# A two-helix minibinder against a Panacea domain protein

The target was an antitoxin SocA-like Panacea domain-containing protein from Rhodospirillales.

Target sequence: MAPALDSVFDLAFWFYDQGLNNSEYIQPAKLHSLLFISQAYYASISDGEKLFPALFLAGESGPIEPSVEAAWFRGRPVFGEEKQLSSDTLTFILSVWRRFGHHSSDYLVKLCSKTSAYKAAIDRGLRSEIFLKNMINDFKKPDYAHDADKFLKPRTARSHTGRTVTIKTWNPRDQS

Starting binder, 64 residues: MSDEEENEFSRKYLKLKEEYYRLLDEYVEAQRKKGSEEELEEILTLIKEIHREIDKLLEEFRKQ

A model of the two together, with the target as the first chain:
């Protein structure tokens, strides 16, 4: 089934903007960790369905999404786009932000780096691919599963009928 | 899945990943040269599309 979000950037911009609303410039390692956690939890409670299309690599300081890494090379991209997100998707990503958004980057990196998925990838080499099936297995374990009960469970794609919410993504001036 | 189908999957996956990484390098180079916002958005659109193609390929393999 198609992922709930069209791209990883939908969520990356959303998290970054949540940080700005709370007077925080989210550091790249924290952003990548939140993306990794979001995908792992979503898939673990959604029968392996993805929240967004993404490849994760095992970076030296935790998981990395390489397209977000490239796009944030000089800080948040100066352009954006309008997105409509279903209310179920918004509820889920809000729950991730509430659970994890207050933690430091060091804490979140440590949480992600302890996963068997990350460790298996780093054993194959720096920047090796982290596989979703391994991420799902990690987040079904008892220590992670108790936290998963605190997320609103998204409906399956066949019965997913949440209301859409248009979020206008402003495009910062690129005046250099 | 047959050995021939697994080999074809691996070739397609590798080819898509190679294109993906090429687009990432192109995006970074465009940023370094202070390329236009339109140029950066165009490359980013291609990156999003290749993500979707990789995702479709992985789903097709999983379902076989």
């Amino acid at each position: 089934m198609a992922p709930a979000l069209d791209s990883v950037f939908d969520l990356a911009f959303w998290f970054y903007d949540q940080g700005l609303n709370n007077s925080e410039y989210i550091q790249p390692a924290k952003l990548h960790s939140l993306l990794f956690i979001s995908q792992a939890y979503y898939a673990s409670i959604s029968d392996g369905e993805k929240l967004f299309p993404a490849l994760f690599l095992a970076g030296e300081s935790g998981p990395i999404e390489p397209s977000v890494e490239a796009a944030w090379f000089r800080g948040r991209p100066v352009f954006g786009e309008e997105k409509q997100l279903s209310s179920d998707t918004l509820t889920f990503i809000l729950s991730v932000w509430r659970r994890f958004g207050h933690h430091s980057s060091d804490y979140l990196v440590k949480l992600c780096s302890k996963t068997s998925a990350y460790k298996a990838a780093i054993d194959r080499g720096l920047r090796s691919e982290i596989f979703l099936k391994n991420m799902i297995n990690d987040f079904k374990k008892p220590d992670y599963a108790h936290d998963a009960d605190k997320f609103l469970k998204p409906r399956t794609a066949r019965s997913h009928t949440g209301r859409t919410v248009t979020i206008k993504t402003w495009n910062p001036r690129d005046q250099s | 899945m047959s050995d021939e189908e697994e080999n074809e999957f691996s070739r397609k996956y590798l080819k898509l990943k190679e294109e993906y990484y090429r687009l990432l390098d192109e995006y970074v180079e465009a940023q370094r040269k202070k390329g236009s916002e339109e140029e950066l958005e165009e490359i980013l659109t291609l990156i999003k599309e290749i993500h979707r193609e990789i995702d479709k390929l992985l789903e097709e393999f999983r379902k076989q």

Binder helix 1 ran from target Glu129 and Leu55, across Pro66 and Ser67, to Ala70, Ala71 and Phe73. Helix 2 returned over target Phe79 and Phe9 and reached a patch formed by Pro3, Lys50 and Pro53. Every structure and outcome here was computed, not measured, with each effect resting on how a structure predictor scored the interface.

Each variant carried one or more swaps in the binder and was compared with the running best, which it replaced only if it scored better.

## The proline patch and the middle of helix 1

D55Y replaced binder Asp55, which lay against target Pro3 and Pro53 and formed a salt bridge with Lys50. The modelled interaction got stronger, and the swap was kept. Tyr55 covered the same residues and hydrogen-bonded to the backbone of target Met1. Proline rings and a lysine's hydrocarbon stem probably suited an aromatic partner better than a carboxylate.

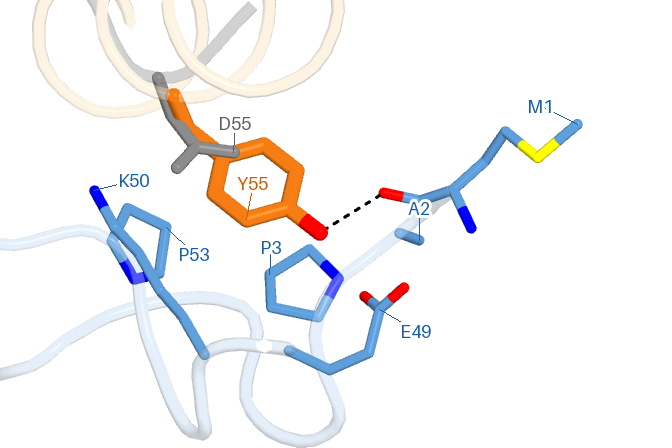
D55Y beside target Met1, Pro3, Lys50 and Pro53, with the old side chain gray, the new one orange and target residues blue. Only one of the repeated predictions is pictured each time, with dashes for its possible hydrogen bonds; the discussion ignores those that don't recur across predictions.

In Y20L+E37Q+E41V, binder Tyr20 had rested on target Leu55, Pro66 and Ser67, with hydrogen bonds to Glu65 and the Ser67 backbone. Glu37 had grazed target Val78, and binder Glu41 had no regular partner. Computed binding went up, and all three swaps were carried forward. Leu20 only brushed the target, while Gln37 and Val41 reached target Pro172. Less crowding or less negative charge may have helped, but neither was isolated.

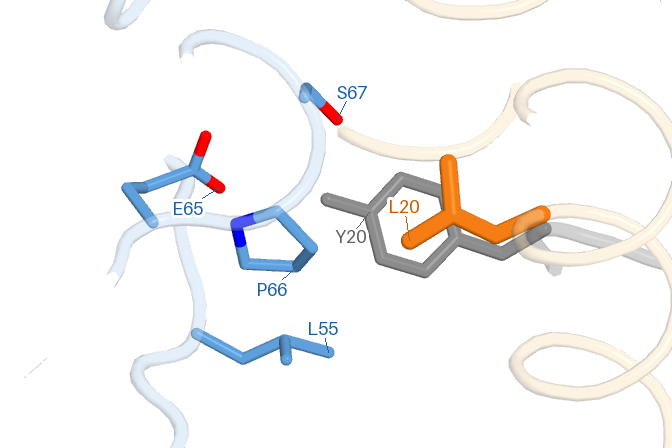
Y20L facing target Leu55, Glu65, Pro66 and Ser67.

## The phenylalanines and the central surface

R32K altered binder Arg32, which leaned on target Phe73. Predicted binding held level, and the swap was not retained. Lysine made the same contact, suggesting that either long stem could serve.

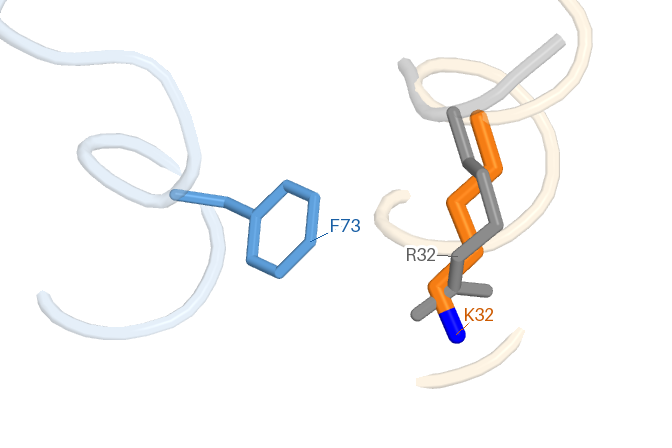
R32K next to target Phe73.

I47W enlarged binder Ile47, a neighbor of target Phe9. The variant was predicted to bind far worse. No reliable arrangement of the complex emerged, possibly because the indole was too large for the space.

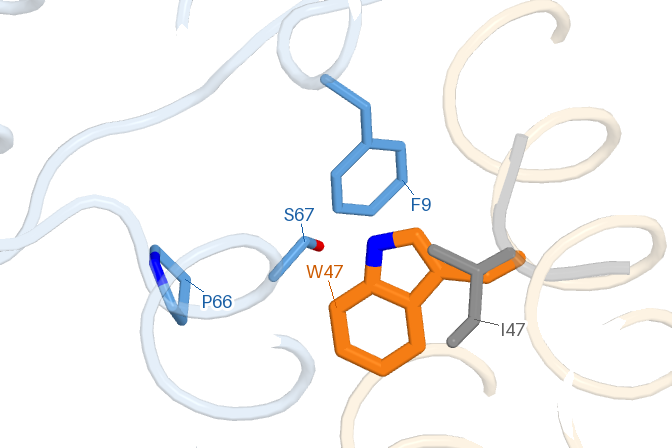
I47W, overlaid on the earlier pose, near target Phe9, Pro66 and Ser67.

Y13F+L24F+V41I removed the hydroxyl of binder Tyr13, a hydrogen-bond partner of target Glu129. It also enlarged Leu24, on target Pro66, Ser67 and Ala70, and Val41, on target Pro172. Computed binding went down sharply, and the binder could not be placed with confidence. A lost hydrogen bond and crowding at position 24 were both plausible causes.

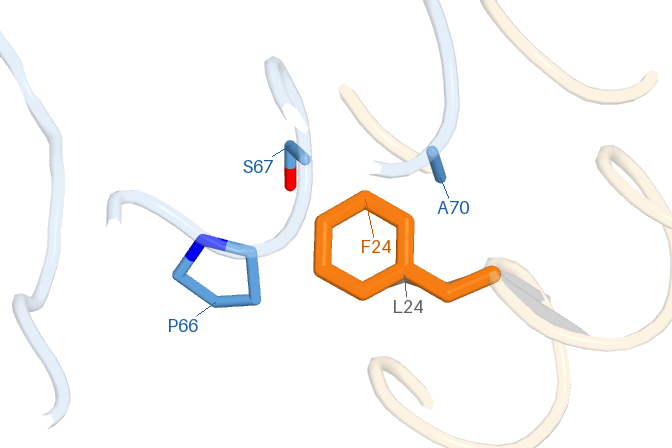
L24F, overlaid on the earlier pose, by target Pro66, Ser67 and Ala70.

Y13G+L44K+Y55H changed three binder residues: Tyr13 at target Glu129, Leu44 on target Phe9 and Phe79, and Tyr55 on the proline patch. It underperformed severely in silico, leaving no trustworthy complex to inspect. Burying a lysine among hydrophobic groups could have been costly, as could placing glycine in a helix.

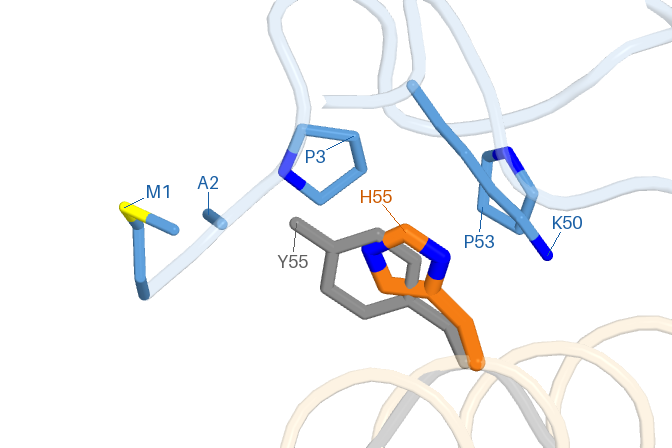
Y55H, overlaid on the earlier pose, near target Pro3, Lys50 and Pro53.

L20F restored a ring where binder Leu20 skimmed target Leu55 and Ser67. The modelled interaction got weaker. Phe20 settled on target Leu55, Pro66 and Ser67, but binder Leu24 lost target Ala70 and binder Ile47 lost target Phe9. The ring may have gained its own contacts by propping its neighbors away from theirs.

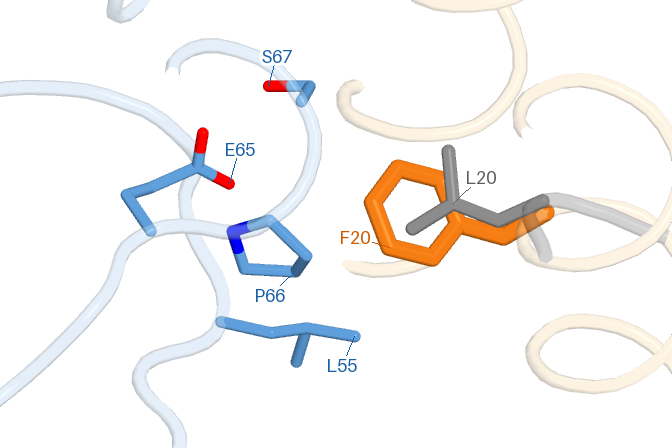
L20F opposite target Leu55, Glu65, Pro66 and Ser67.

## The charged rim and the flanks

In Y13R+T45N+L58E, binder Tyr13 had hydrogen-bonded to target Glu129, binder Thr45 had no lasting contact, and Leu58 had just reached target Lys50. The variant was superior by the score and became the running best. Arg13 formed a salt bridge with target Glu129, and Glu58 formed one with target Lys50. Charge pairing likely contributed, although Arg13 also came close to that positive lysine.

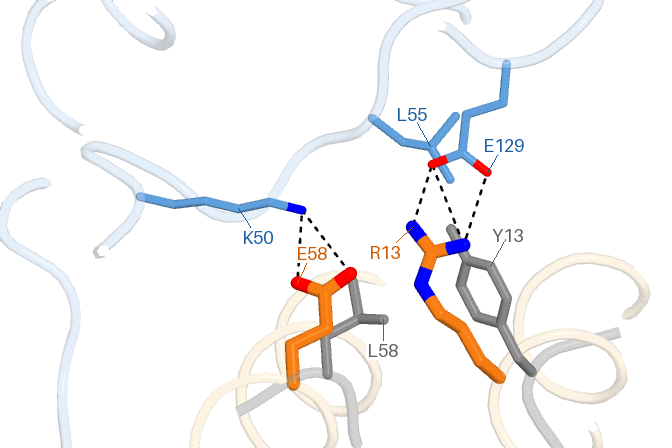
Y13R and L58E with target Lys50, Leu55 and Glu129.

Y27L+R32H+Y55L+E59K replaced binder Tyr27, on target Ala70 and Ala71, and binder Tyr55, on the proline patch and now hydrogen-bonded to target Glu49. Binder Arg32 had become free, and Glu59 faced the like charge of target Glu49. Computed binding barely moved, so the running best stood. Both leucines kept the tyrosines' packing, and Lys59 paired with target Glu49. Hydrophobic coverage may have mattered more than aromaticity, unless the new salt bridge masked a loss.

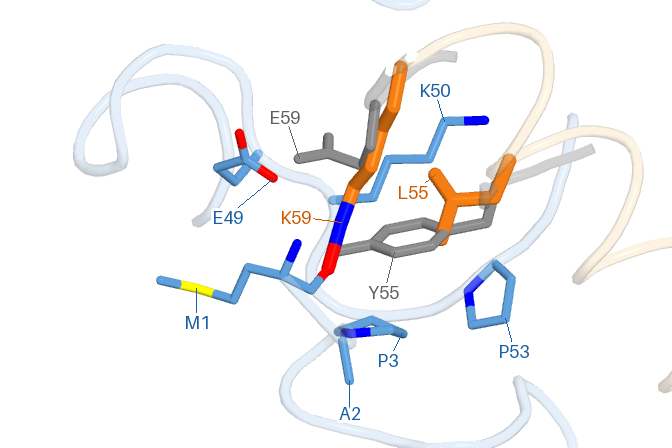
Y55L and E59K near target Met1, Pro3, Glu49, Lys50 and Pro53.

L24S+R52K+K63F shrank binder Leu24, on target Pro66 and Ser67, and changed Arg52 and Lys63, which had only glancing contacts with target Asp6 and Pro53 and with target Met1, respectively. The variant was equivalent by the score and was set aside. Ser24 touched lightly and Phe63 found no partner, but binder Tyr21, Val28 and Ile47 gained packing. These neighbors perhaps made up for the missing leucine.

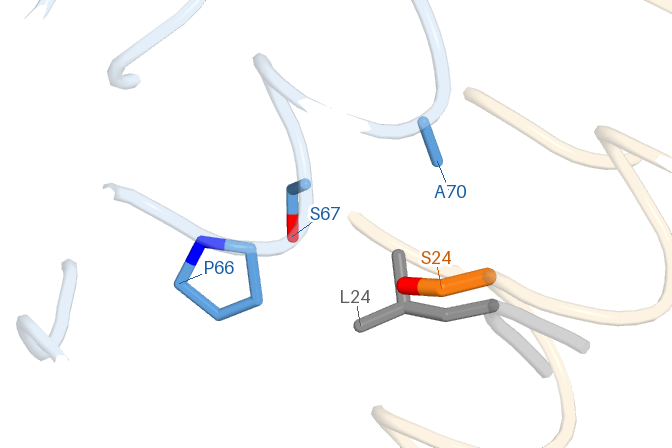
L24S over target Pro66, Ser67 and Ala70.

R13G+K48F+K63H exchanged binder Arg13, paired with target Glu129; Lys48, on target Ser7 and Phe9; and Lys63, loosely beside target Met1. The modelled interaction got much weaker. Phe48 kept the lysine's partners and added target Trp170, whereas Gly13 and His63 made no stable contact. Losing the salt bridge and loosening helix 1 were likely costs, though the phenylalanine could not be cleared of blame.

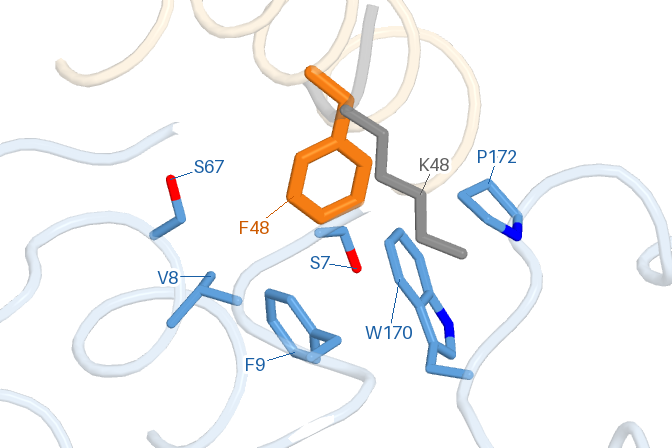
K48F among target Ser7, Phe9, Trp170 and Pro172.

In L20V+Q31R+Q37N+E59I, binder Leu20 had contacted target Leu55, and Gln31 had lain on target Phe73 and Arg74. Gln37 had hydrogen-bonded to the target's Val78 backbone, and Glu59 had sat near target Glu49. The variant was predicted to bind about as well and was not adopted. Val20 and Asn37 lost touch, Arg31 kept target Phe73, and Ile59 met target Met1. Small gains and losses may have cancelled.

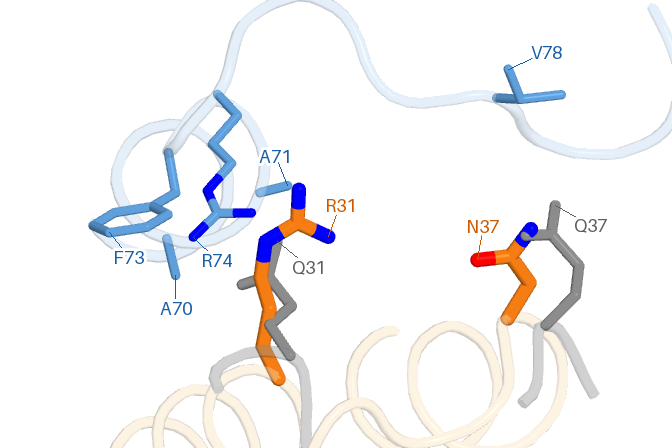
Q31R and Q37N near target Phe73, Arg74 and Val78.

## The face of helix 2

V28T+K48P+Y55D changed binder Val28 on target Ala70, Lys48 on target Ser7 and Phe9, and binder Tyr55 on the proline patch. Computed binding went down steeply. Asp55 formed a salt bridge with target Lys50 but left both prolines, while Thr28 and Pro48 made only faint contact. The loss agreed with the earlier preference for tyrosine, although a proline within helix 2 was another likely cause.

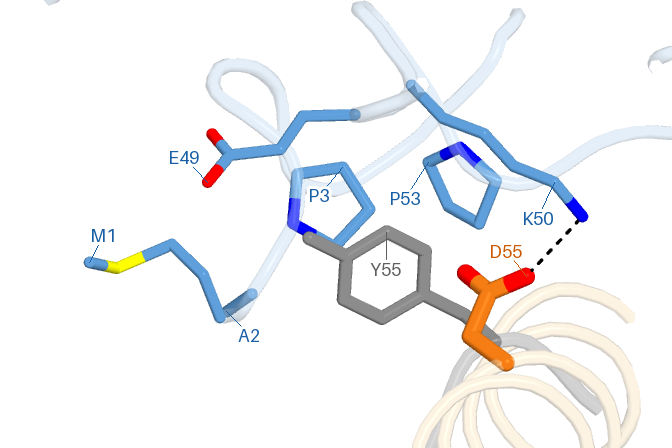
Y55D beside target Pro3, Glu49, Lys50 and Pro53.

In I47F+H51Y+R62Q, binder Ile47 had grazed target Ser67, while His51 had hydrogen-bonded to that serine and rested on target Pro53 and Ala54. Arg62 had engaged the target loop from Asp47 to Glu49. This combination underperformed in silico. Phe47 pressed on target Ser67, Tyr51 spread to target Leu55 and hydrogen-bonded to Glu65, and binder Gln62 released the loop. The extra aromatic packing apparently did not repay the polar contacts given up.

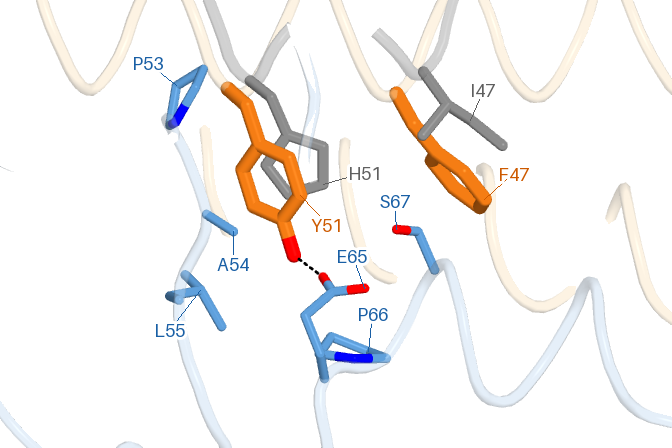
H51Y and I47F facing target Pro53, Leu55, Glu65 and Ser67.

L20M+Q37Y+Y55E+E58Q replaced binder Leu20 at target Leu55, Gln37 at target Val78, Tyr55 on the proline patch and Glu58 at target Lys50. The result was far inferior by the score, and the binder shifted. Met20 still met target Leu55 and Tyr37 found target Phe79, but Gln58 lost contact. Glu55 took over the salt bridge to target Lys50 and abandoned the prolines, again suggesting that an acid was a poor substitute for packing there.

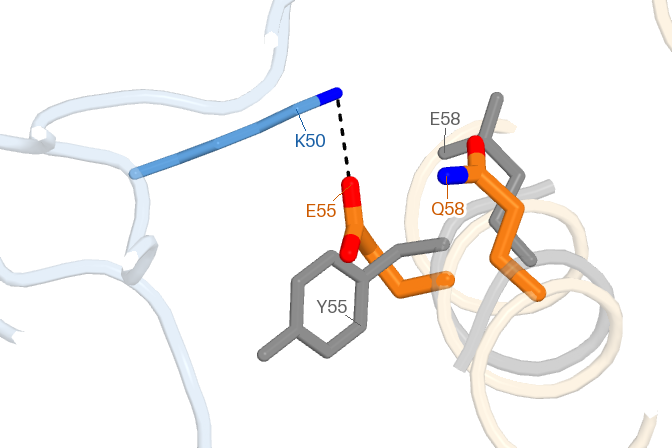
Y55E and E58Q near target Lys50, with the old binder overlaid on the new pose.

## Across the site, from target Lys50 to Phe79

L24A+Q31V+R32K+H51N trimmed binder Leu24, on target Pro66 and Ser67; Gln31, on target Phe73 and Arg74; the unengaged Arg32; and His51, at target Pro53, Ala54 and Ser67. The variant outperformed the running best in silico and replaced it. Ala24 touched only lightly, Val31 and Lys32 lay on target Phe73, and Asn51 preserved the hydrogen bond to target Ser67. Binder Tyr21, Val28 and Ile47 gained packing, as they had with serine at 24. Smaller side chains may have let the helices seat better, though no single swap could be credited.

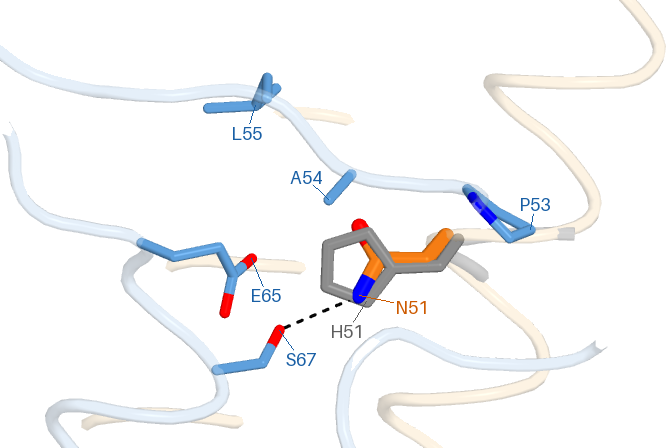
H51N with target Pro53, Ala54 and Ser67.

E58D shortened binder Glu58, the salt-bridge partner of target Lys50. The modelled interaction was essentially unchanged, and glutamate stayed. Aspartate kept the bridge, so charge seemed to matter more than reach.

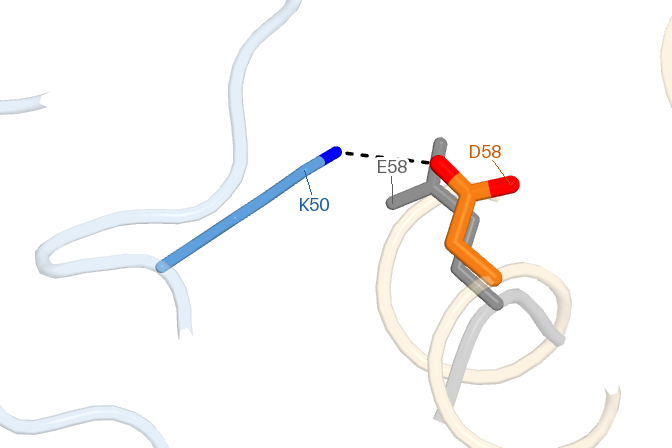
E58D beside target Lys50.

L44W enlarged binder Leu44, which sat on target Phe9, Ala71 and Phe79. Computed binding stayed about the same, and leucine was retained. Trp44 touched both phenylalanines but no longer the alanine. This position apparently had room for an indole without profiting from it.

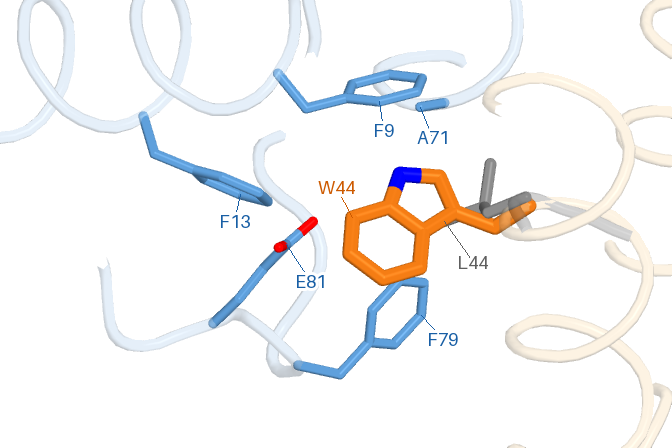
L44W among target Phe9, Ala71 and Phe79.

## The interface as a whole

The best design came from the L24A+Q31V+R32K+H51N variant, which also inherited D55Y, Y20L+E37Q+E41V and Y13R+T45N+L58E. Its interface was modelled with confidence, and it was predicted to bind far better than the start.

Final binder: MSDEEENEFSRKRLKLKEELYRLADEYVEAVKKKGSQEELVEILNLIKEINREIYKLEEEFRKQ

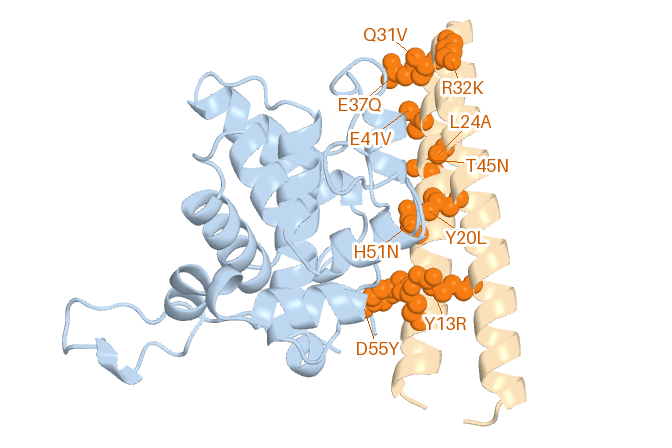
The final complex, with the target pale blue, the binder pale orange and side chains that differ from the start as orange spheres.

The predictions favored a broad nonpolar surface at binder position 55, covering target Pro3, Lys50 and Pro53. Tyrosine there was the only gain traced to a lone swap, and leucine was tolerated in combination. Nearby, they favored complementary charges, with binder Arg13 and Lys17 facing target Glu129 and an acid at 58 facing target Lys50. Aliphatic binder residues at 28, 31, 41, 44 and 47 covered target Phe73, Phe79 and Phe9. Around target Pro66 and Ser67, modest side chains fared best: leucine at binder position 20, alanine at 24 and a compact hydrogen-bonding residue at 51.

The clearest things to avoid were large rings in that central region, since phenylalanine at 20 and tryptophan at 47 each lowered computed binding alone, and an acid at 55. Glycine at 13, lysine at 44 and proline at 48 were also suspect, though they appeared only alongside other swaps.